Changing a nanobody against a MobA/MobL domain-containing protein

Target, from the Terrabacteria group: MALFHLSVTQTKRSAGQSAIASAAYRAGERLYSEYYGEYSDYTRKGGVICSDILLPSHAPPEYADRQTLWNAVEKAERGKNAQLAYSFDIALQNEFSLEENIALARRFLLENFVSRGMVVDFAVHQPDWEDGGIPNPHFHVLCPIRPHRAGR

Starting nanobody: EVQLVESGGGTVQPGGSLRLSCEVSGTIDIILSMGWDRQAPGKQRELVATIILGIILIYADSVKGRFAISRDKDKNTVYLEMNNLKPEDTAVYYCDVSQLRPDGIDIERSWGQGTQVTVSS

The two are predicted to dock like this:
Amino acid sequence: MALFHLSVTQTKRSAGQSAIASAAYRAGERLYSEYYGEYSDYTRKGGVICSDILLPSHAPPEYADRQTLWNAVEKAERGKNAQLAYSFDIALQNEFSLEENIALARRFLLENFVSRGMVVDFAVHQPDWEDGGIPNPHFHVLCPIRPHRAGR
Amino acid sequence: EVQLVESGGGTVQPGGSLRLSCEVSGTIDIILSMGWDRQAPGKQRELVATIILGIILIYADSVKGRFAISRDKDKNTVYLEMNNLKPEDTAVYYCDVSQLRPDGIDIERSWGQGTQVTVSS
């Protein structure tokens, strides 16, 4: 049995996918897409434990704002067939506490993604149990396909 | 492309110990997992142990408590300490690495050539 699931997918404009909608869903937020002229509102979504944007040292500091970041990504990528981001989903079951898993995942992202100049928008979901089942936390990572650097 | 170099295999008596090593070199991007599979004659390849995201250790039930996986991230080397070996552990052991390739937006899996472990009386 896989106690661990890992997948990578892409957010593609040609598939009608929105990076703003994806980021809003993962973070449980309401974000406006300048490209589509519409809001994606997931503020009533349950089970979002935390979310954060991790920036490399030379990234524009305004990219710490989720709406600003993902609108910049959508604006920078041209054409209806643009590939905007990849998502990296991890479903974990292990003996570590939720807090320990979050700390270790954050360290992994800093050491392996951010250190390479990548911007990371991650969220941790812990769905509520339905019939007294044990929650299975999920780590959702959304990364722009292009590196972003201030002044570069 | 990556190169995986396994070492440490051999023949031991039941109850003995071996330590396998796998050094990963070449074009290394974001390592998602490092670990060991094995294949005995006439059997399907099976997972033995893996380290996921550098921190989460997963073992096959048949080796829990007897095998220990670890890594040296400075050398991109993964180890498998095998203790209390049994004849059913006889197999070719393969080092296995999965990486995220950011430029290609792809998960690439790579295996080594394998190292023979034989547990016999």
């Amino acid at each position: 049995m896989a106690l661990f699931h890992l997948s990578v997918t892409q957010t593609k404009r040609s598939a009608g996918q929105s990076a703003i909608a994806s980021a809003a869903y993962r973070a449980g937020e309401r974000l406006y897409s300048e490209y589509y002229g519409e809001y994606s509102d997931y503020t009533r979504k349950g089970g979002v434990i935390c979310s954060d944007i991790l920036l490399p040292s030379h990234a524009p500091p305004e990219y710490a704002d989720r709406q600003t970041l993902w609108n910049a990504v959508e604006k920078a990528e041209r054409g209806k067939n643009a590939q905007l981001a990849y998502s990296f989903d991890i479903a974990l079951q292990n003996e570590f506490s939720l807090e320990e898993n979050i700390a270790l995942a954050r360290r992994f992202l800093l050491e392996n993604f951010v250190s390479r100049g990548m911007v990371v928008d991650f969220a941790v979901h812990q769905p509520d149990w339905e019939d007294g089942g044990i929650p299975n936390p999920h780590f959702h990572v959304l990364c722009p396909i292009r590196p972003h650097r201030a002044g570069r | 492309e990556v190169q995986l170099v396994e070492s440490g295999g051999g023949t031991v008596q039941p109850g003995g110990s071996l330590r396998l090593s796998c050094e990963v070199s070449g074009t290394i991007d974001i390592i998602l997992s490092m670990g060991w599979d094995r294949q005995a004659p006439g059997k399907q390849r099976e997972l033995v142990a893996t380290i996921i995201l550098g921190i989460i250790l997963i073992y096959a039930d048949s080796v829990k408590g007897r095998f220990a996986i670890s890594r040296d991230k400075d050398k991109n080397t993964v180890y498998l300490e095998m203790n209390n070996l049994k004849p059913e552990d006889t197999a070719v052991y393969y080092c296995d690495v999965s990486q995220l390739r950011p430029d290609g937006i792809d998960i690439e899996r790579s295996w080594g050539q394998g190292t023979q472990v034989t547990v016999s009386s």

Numbering is sequential along each chain, with no antibody scheme. The site combines target strand residues, including Leu6, Val8, Tyr86, Phe88 and Ile90, with helical Leu104, Phe108, Phe113 and Arg116, and loop residues Gln93, Phe96 and Met118. The binder's CDR1 lies by Phe113 and Arg116, CDR2 by Phe4 and Leu104, and CDR3 along Val8 and Tyr86. All structures here are computed, as is every gain, loss or tie.

I30K appears detrimental to predicted binding. The binder's Ile30, in CDR1, rests against target Asn112, Phe113 and Arg116, whereas the lysine variant cannot be placed reliably. A positive charge plausibly suits neither the aromatic ring nor the nearby arginine.

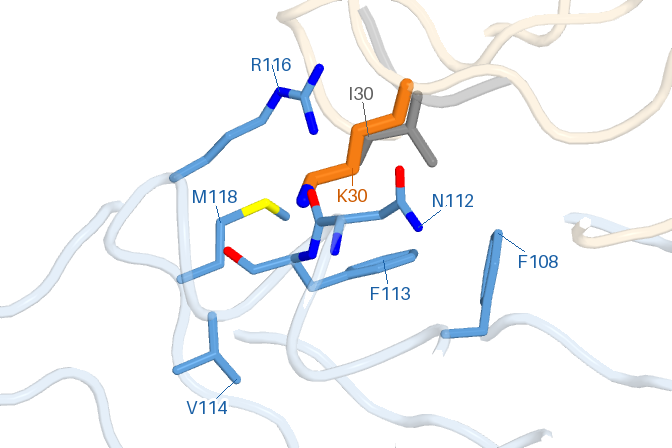
I30K overlaid on the earlier pose near Phe108, Phe113 and Arg116, with the old side chain gray, the new one orange and target residues blue. Here and below, any dashes link polar atoms that lie close in one sampled model; the description keeps to bonds found in a majority of the models.

With I58K/L100F/P102L, the binder's modelled hold on the target tightens. In CDR2, Ile58 contacts target Phe4, while Lys58 reaches Ala2, Gln93 and Asn94 and hydrogen-bonds to the Gln93 backbone. In CDR3, Phe100 adds target Val8 to leucine's Tyr86 and Phe113. Leu102 keeps proline's contact with Met118 and gains a backbone hydrogen bond to Tyr86, perhaps using the amide hydrogen that proline lacks. The credit cannot be divided, and all three changes carry forward.

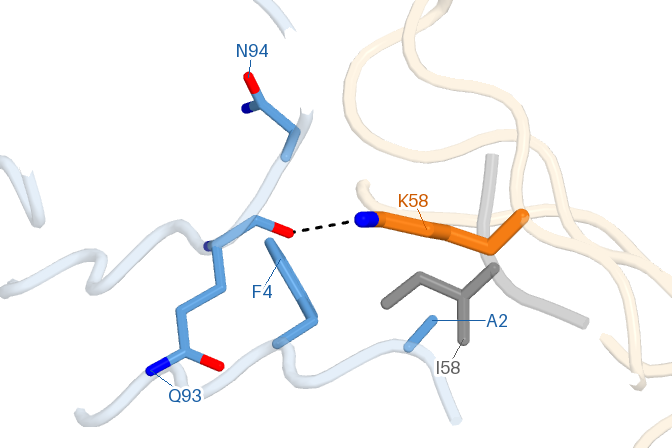
I58K with target Ala2, Phe4, Gln93 and Asn94.

I30F/I31L is likely, relative to the running best, very detrimental to predicted binding. The binder's Ile30 sits against target Phe108, Asn112 and Phe113, and Ile31 only grazes Phe108. The variant has no dependable pose. A ring at position 30 may be too bulky, though it is not tested alone.

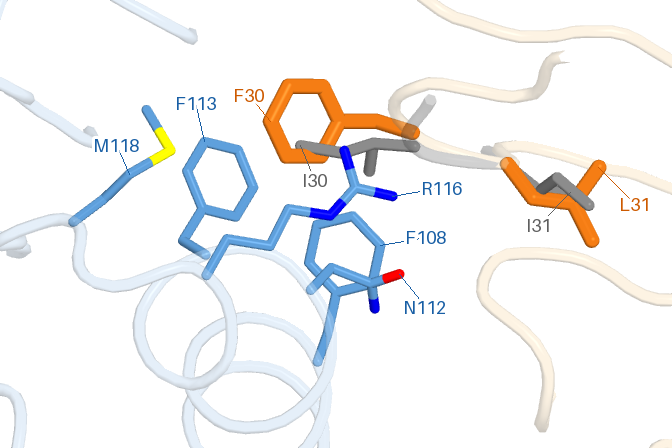
I30F/I31L near target Phe108, Asn112 and Phe113.

The computed complex bearing I28L/I31L is likely no different from the running best. Both CDR1 positions are peripheral: Leu28 loses a faint touch on target Arg116, and Leu31 skims Phe108 as isoleucine does. Neither is kept, but this tolerance points toward I30F as the trouble in the previous variant.

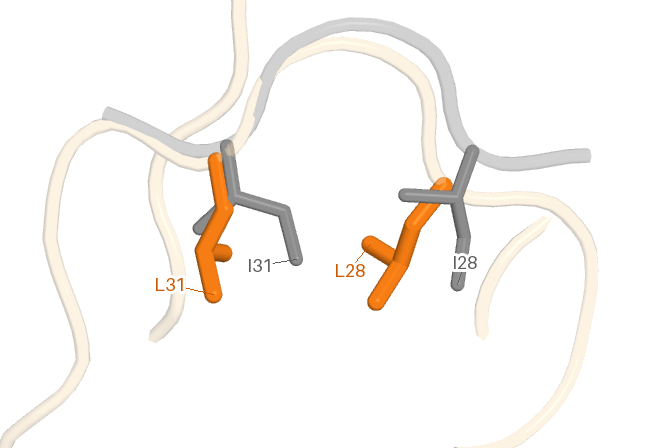
I28L/I31L, with no target residue close enough to draw.

I56S/L57T appears to weaken predicted binding. The binder's Ile56, in CDR2, lies among target Leu92, Asn94, Phe96 and Leu104, and serine retains only Phe96. Position 57 makes no lasting contact either way, so lost hydrophobic packing at 56 is the likelier cause.

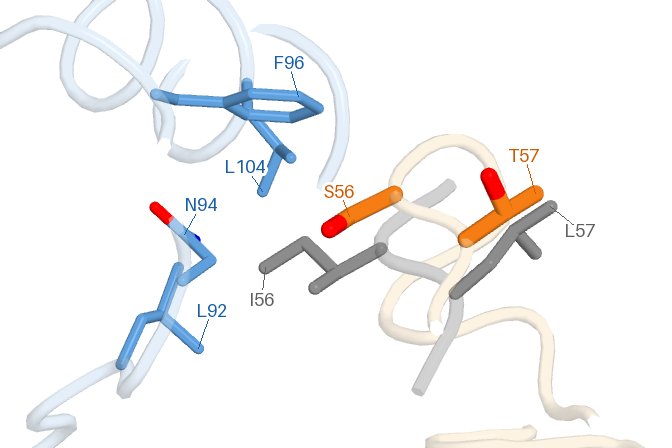
I56S/L57T with target Leu92, Asn94, Phe96 and Leu104.

With L102S, the predicted hold loosens. The binder's Ser102 loses both the Met118 packing and the backbone hydrogen bond to Tyr86, and a new salt bridge from binder Asp29 to target Arg116 does not compensate. Serine has an amide hydrogen too, so leucine's side chain probably helps seat this stretch of CDR3.

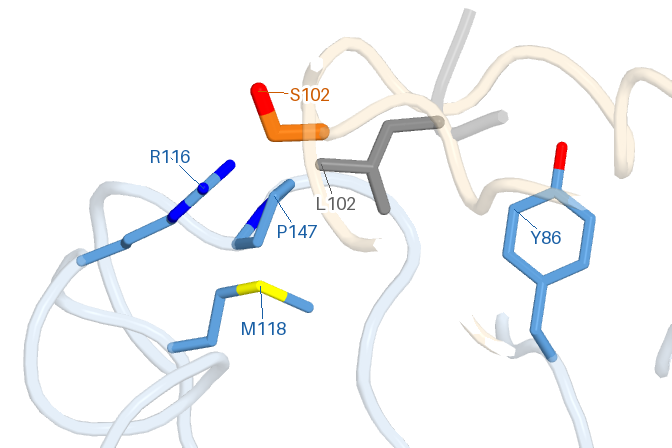
L102S near target Tyr86, Arg116 and Met118.

D29N/I31L/L53R is predicted to be far worse for binding than the running best. Beforehand, binder Asp29 makes a backbone hydrogen bond to target Arg116, Ile31 brushes Phe108, and Leu53 nestles among Phe4, Ile90, Leu104 and Phe108. Afterward, no convincing placement emerges. Burying arginine in that oily patch is the chief suspect, although removing the charge beside Arg116 may contribute.

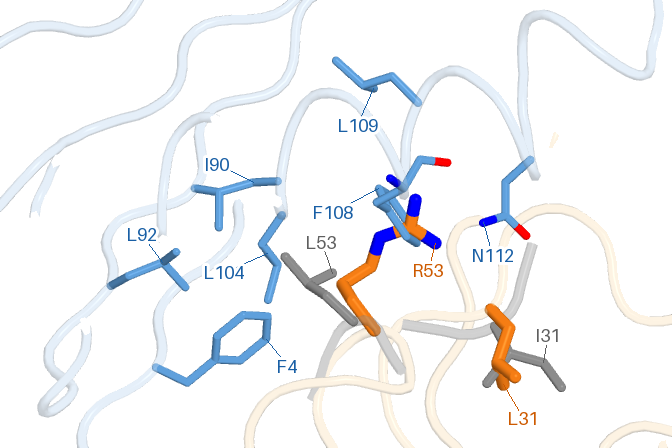
L53R and I31L overlaid on the earlier pose near target Phe4, Ile90, Leu104 and Phe108.

The modelled complex bearing K58L is likely looser than with the running best. The binder's Leu58 keeps target Ala2 but gives up Asn94 and Gln93, including the hydrogen bond. This polar edge seems to prefer a long hydrogen-bond donor, supporting a role for lysine in the earlier gain.

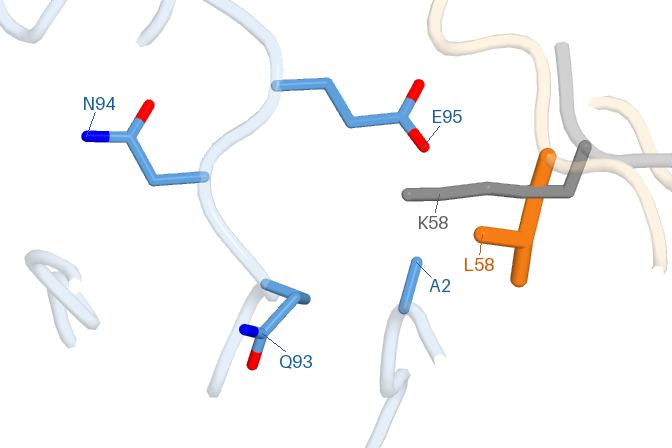
K58L with target Ala2, Gln93 and Asn94.

I52Q/D106H appears beneficial to predicted binding. In CDR2, Ile52 contacts target Phe4, whereas Gln52 only brushes Leu3 and Gln93. Binder Leu32 picks up Phe4, and Lys58 reaches Met1. Position 106, in CDR3, has no stable contact before or after. These small shifts do not clearly explain the gain. Both changes are kept.

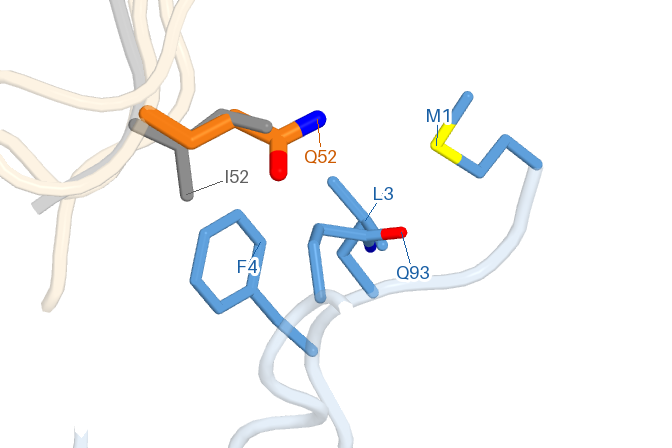
I52Q near target Met1, Leu3, Phe4 and Gln93.

With L32Y/I105G, the computed hold strengthens. In CDR1, Tyr32 adds target Leu6 to leucine's Phe4 and Phe108. In CDR3, Gly105 trades isoleucine's packing on Tyr86 for glancing contact with Val8, Gln10 and Tyr86. Binder Asp29 forms its salt bridge to Arg116 and Leu102 regains its Tyr86 hydrogen bond, while Phe100 leaves Phe113. The larger ring or a more flexible loop could be responsible, and the pair joins the running best.

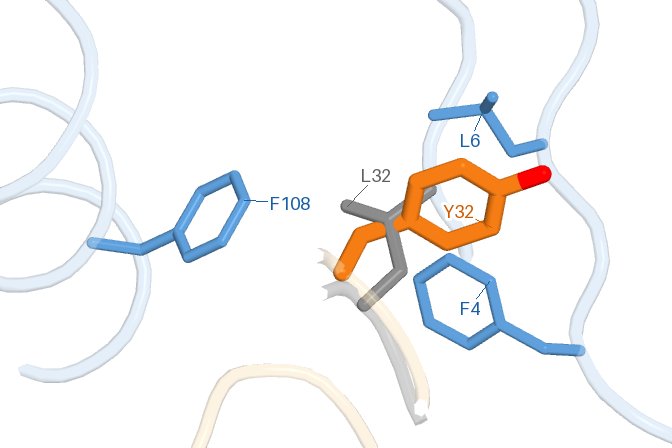
L32Y with target Phe4, Leu6 and Phe108.

I28N/Y32I/L53I is likely, against the running best, detrimental to predicted binding. The binder's Asn28 turns a faint touch on target Arg116 into a backbone hydrogen bond, but the Asp29 salt bridge disappears. Ile32 loses target Phe4, and Ile53 loses Phe4 and Leu104. Thinner hydrophobic packing may outweigh the new bond.

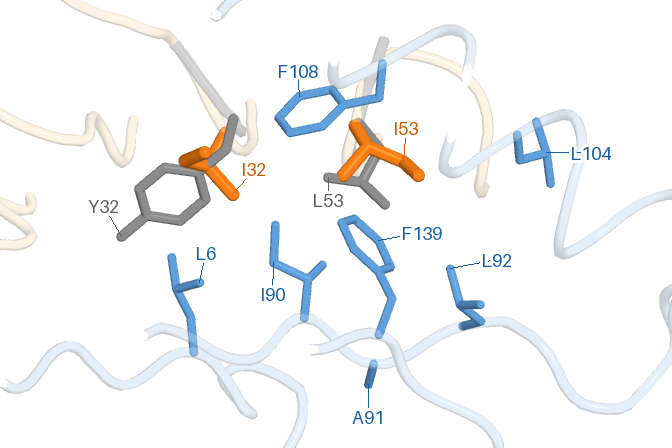
L53I and Y32I near target Leu6, Ile90, Leu104 and Phe108.

The complex bearing F100Y is predicted to be looser than with the running best. The binder's ring keeps target Val8 and Phe88, leaves Tyr86 and gains Leu6 and Ile90. Contacts alone do not explain the loss, but burying a hydroxyl without a hydrogen-bond partner could.

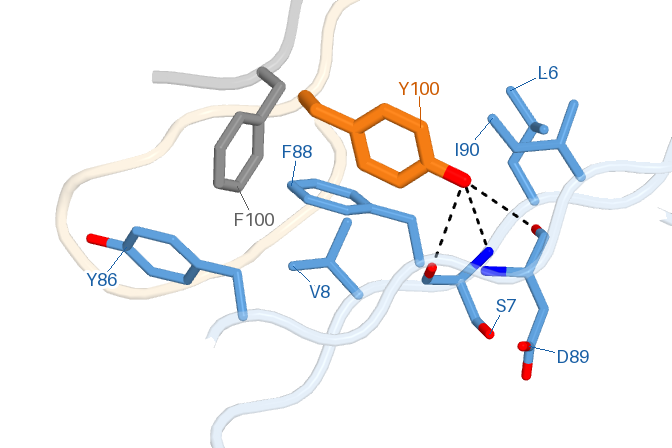
F100Y with target Leu6, Val8, Tyr86, Phe88 and Ile90.

G105V appears to improve predicted binding. Where glycine hardly meets the target, binder Val105 settles against Val8, Thr9, Gln10 and Tyr86. A compact branched side chain seems to fill this strand surface well. Elsewhere, binder Phe100 gains Leu6 and Ile90, and Ile30 exchanges Asn112 for Met118, while Tyr32 loses Phe108 and Gln52 loses Phe4. Valine carries forward.

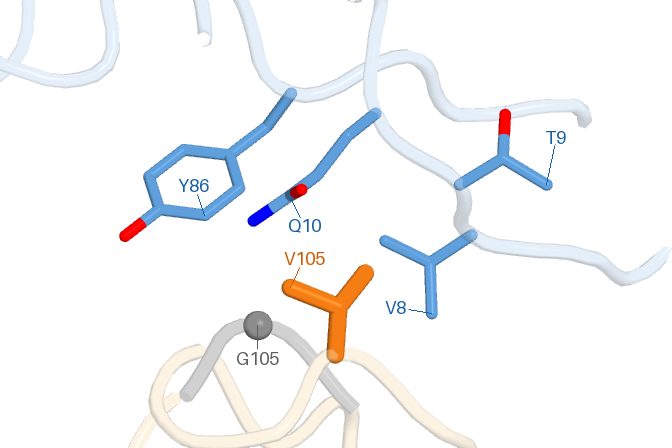
G105V with target Val8, Thr9, Gln10 and Tyr86.

With I30Q/K58E/L102V, the modelled hold loosens sharply. In the running best, binder Ile30 contacts target Phe113 and Met118, Lys58 hydrogen-bonds to Gln93, and Leu102 meets Tyr86, Phe88 and Met118. The variant's placement is too uncertain to assign contacts. Added polarity at 30, reversed charge at 58 and shorter reach at 102 could each matter.

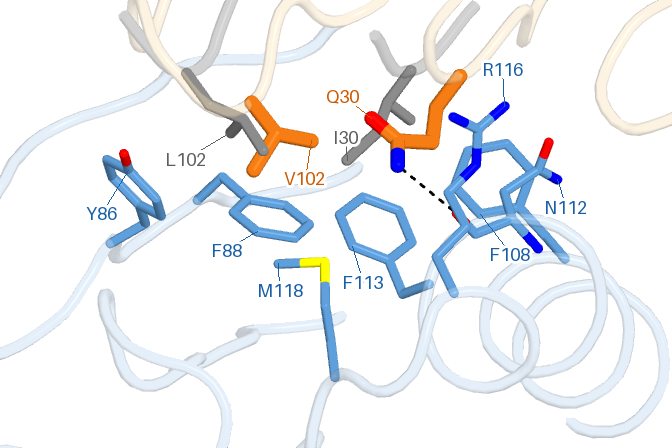
I30Q and L102V near target Tyr86, Phe88, Phe113 and Met118.

I56L/V105I is expected to harm binding greatly relative to the running best. Yet binder position 56 still meets target Gln93, Phe96 and Leu104, and 105 still meets Val8, Thr9, Gln10 and Tyr86. Binder Ile107 loses Ser7 while Tyr32 regains Phe108. The contacts leave so large a drop unexplained; altered branching or extra bulk may strain the fit.

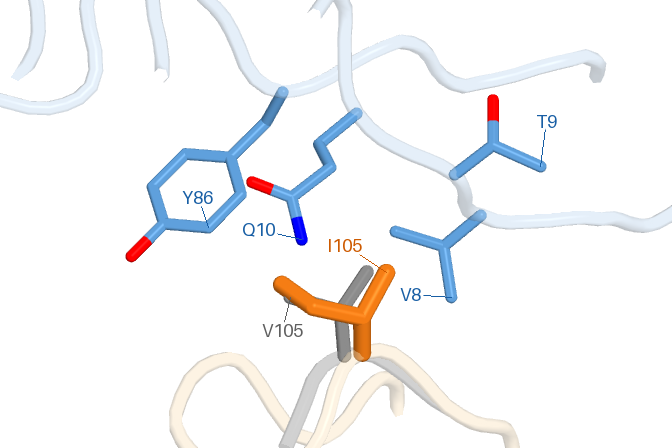
V105I with target Val8, Thr9, Gln10 and Tyr86.

The computed complex bearing I31L/L53S is likely much looser than with the running best. The binder's Ser53 keeps only Phe108, abandoning target Ile90 and Leu104, and Leu31 loses marginal contacts with Phe108 and Asn112. Binder Ile30 also loses Met118, and Leu102 its hydrogen bond. Since I31L is tolerated in an earlier variant, an underfilled hydrophobic patch at 53 is the probable cause.

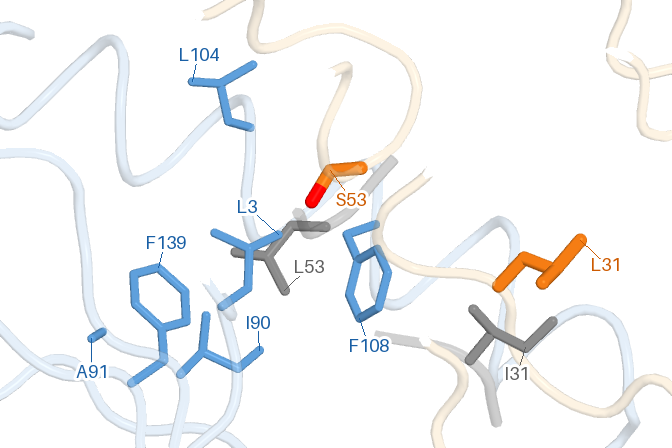
I31L/L53S near target Ile90, Leu104 and Phe108.

Y32F/L53I appears strongly detrimental to predicted binding. The binder's Tyr32 contacts only Leu6, whereas Phe32 also spreads over target Phe4, Phe88, Ile90, Phe108 and Phe113. Ile53 exchanges Ile90 for Phe4 and keeps Leu104 and Phe108. Meanwhile the Asp29 salt bridge goes, as do the contacts of binder Ile30 with Met118 and Phe100 with Leu6. The added packing may come at the cost of displacing neighbors, but neither change is isolated.

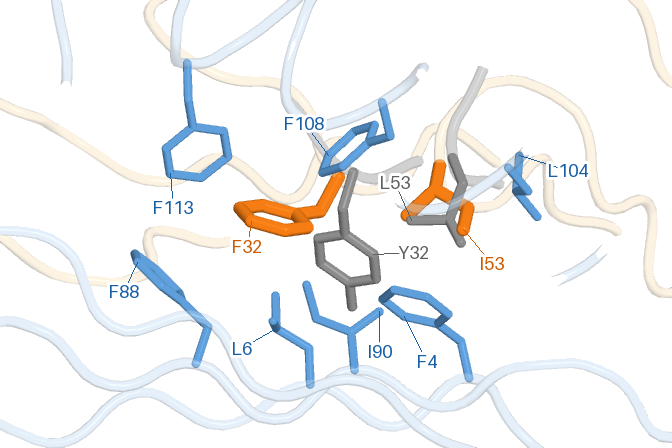
Y32F/L53I with target Phe4, Leu6, Phe88, Ile90 and Phe108.

The best design overall is the G105V variant, which carries L32Y/I52Q/I58K/L100F/P102L/I105V/D106H relative to the start. It is predicted to bind far better than the starting nanobody, with a confidently modelled interface.

Final sequence: EVQLVESGGGTVQPGGSLRLSCEVSGTIDIIYSMGWDRQAPGKQRELVATIQLGIILKYADSVKGRFAISRDKDKNTVYLEMNNLKPEDTAVYYCDVSQFRLDGVHIERSWGQGTQVTVSS

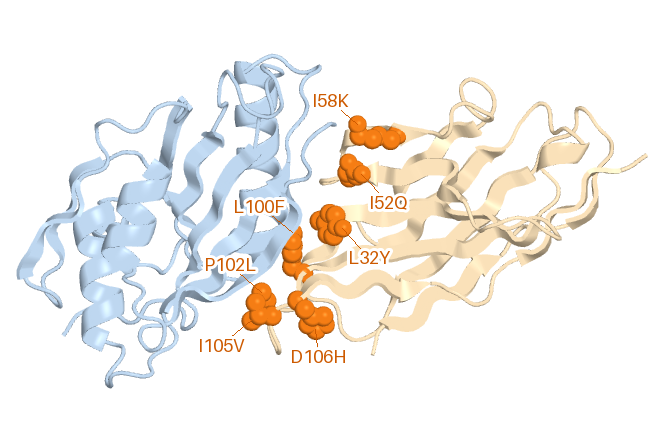
The whole final complex, with the target pale blue, the binder pale orange and side chains that differ from the start as orange spheres.

For this target, the predictions favor closely fitted hydrophobic side chains from all three binder loops. In CDR1, these are Ile30 against target Phe113 and Met118, and the ring of Tyr32 against Leu6. In CDR2, they are Leu53 on Ile90, Leu104 and Phe108, with Ile55 also on Leu104 and Ile56 reaching Phe96. In CDR3, they are Phe100 over Leu6, Val8, Phe88 and Ile90, Leu102 by Tyr86 and Met118, and compact Val105 by Val8 and Gln10. At the edges, the models favor a donor, binder Lys58, for target Gln93, and retain Asp29 opposite Arg116. Binder Lys73 sits near the like-charged target Arg107, an untested possible liability.

The predictions disfavor charged or small polar residues at binder positions 30, 53, 56 and 102, a hydroxyl on the ring at 100, and leucine at 58. Even conservative swaps at 32, 53, 56 and 105 deserve caution, although that evidence comes from combined changes, and a wider spread of contacts need not mean tighter predicted binding.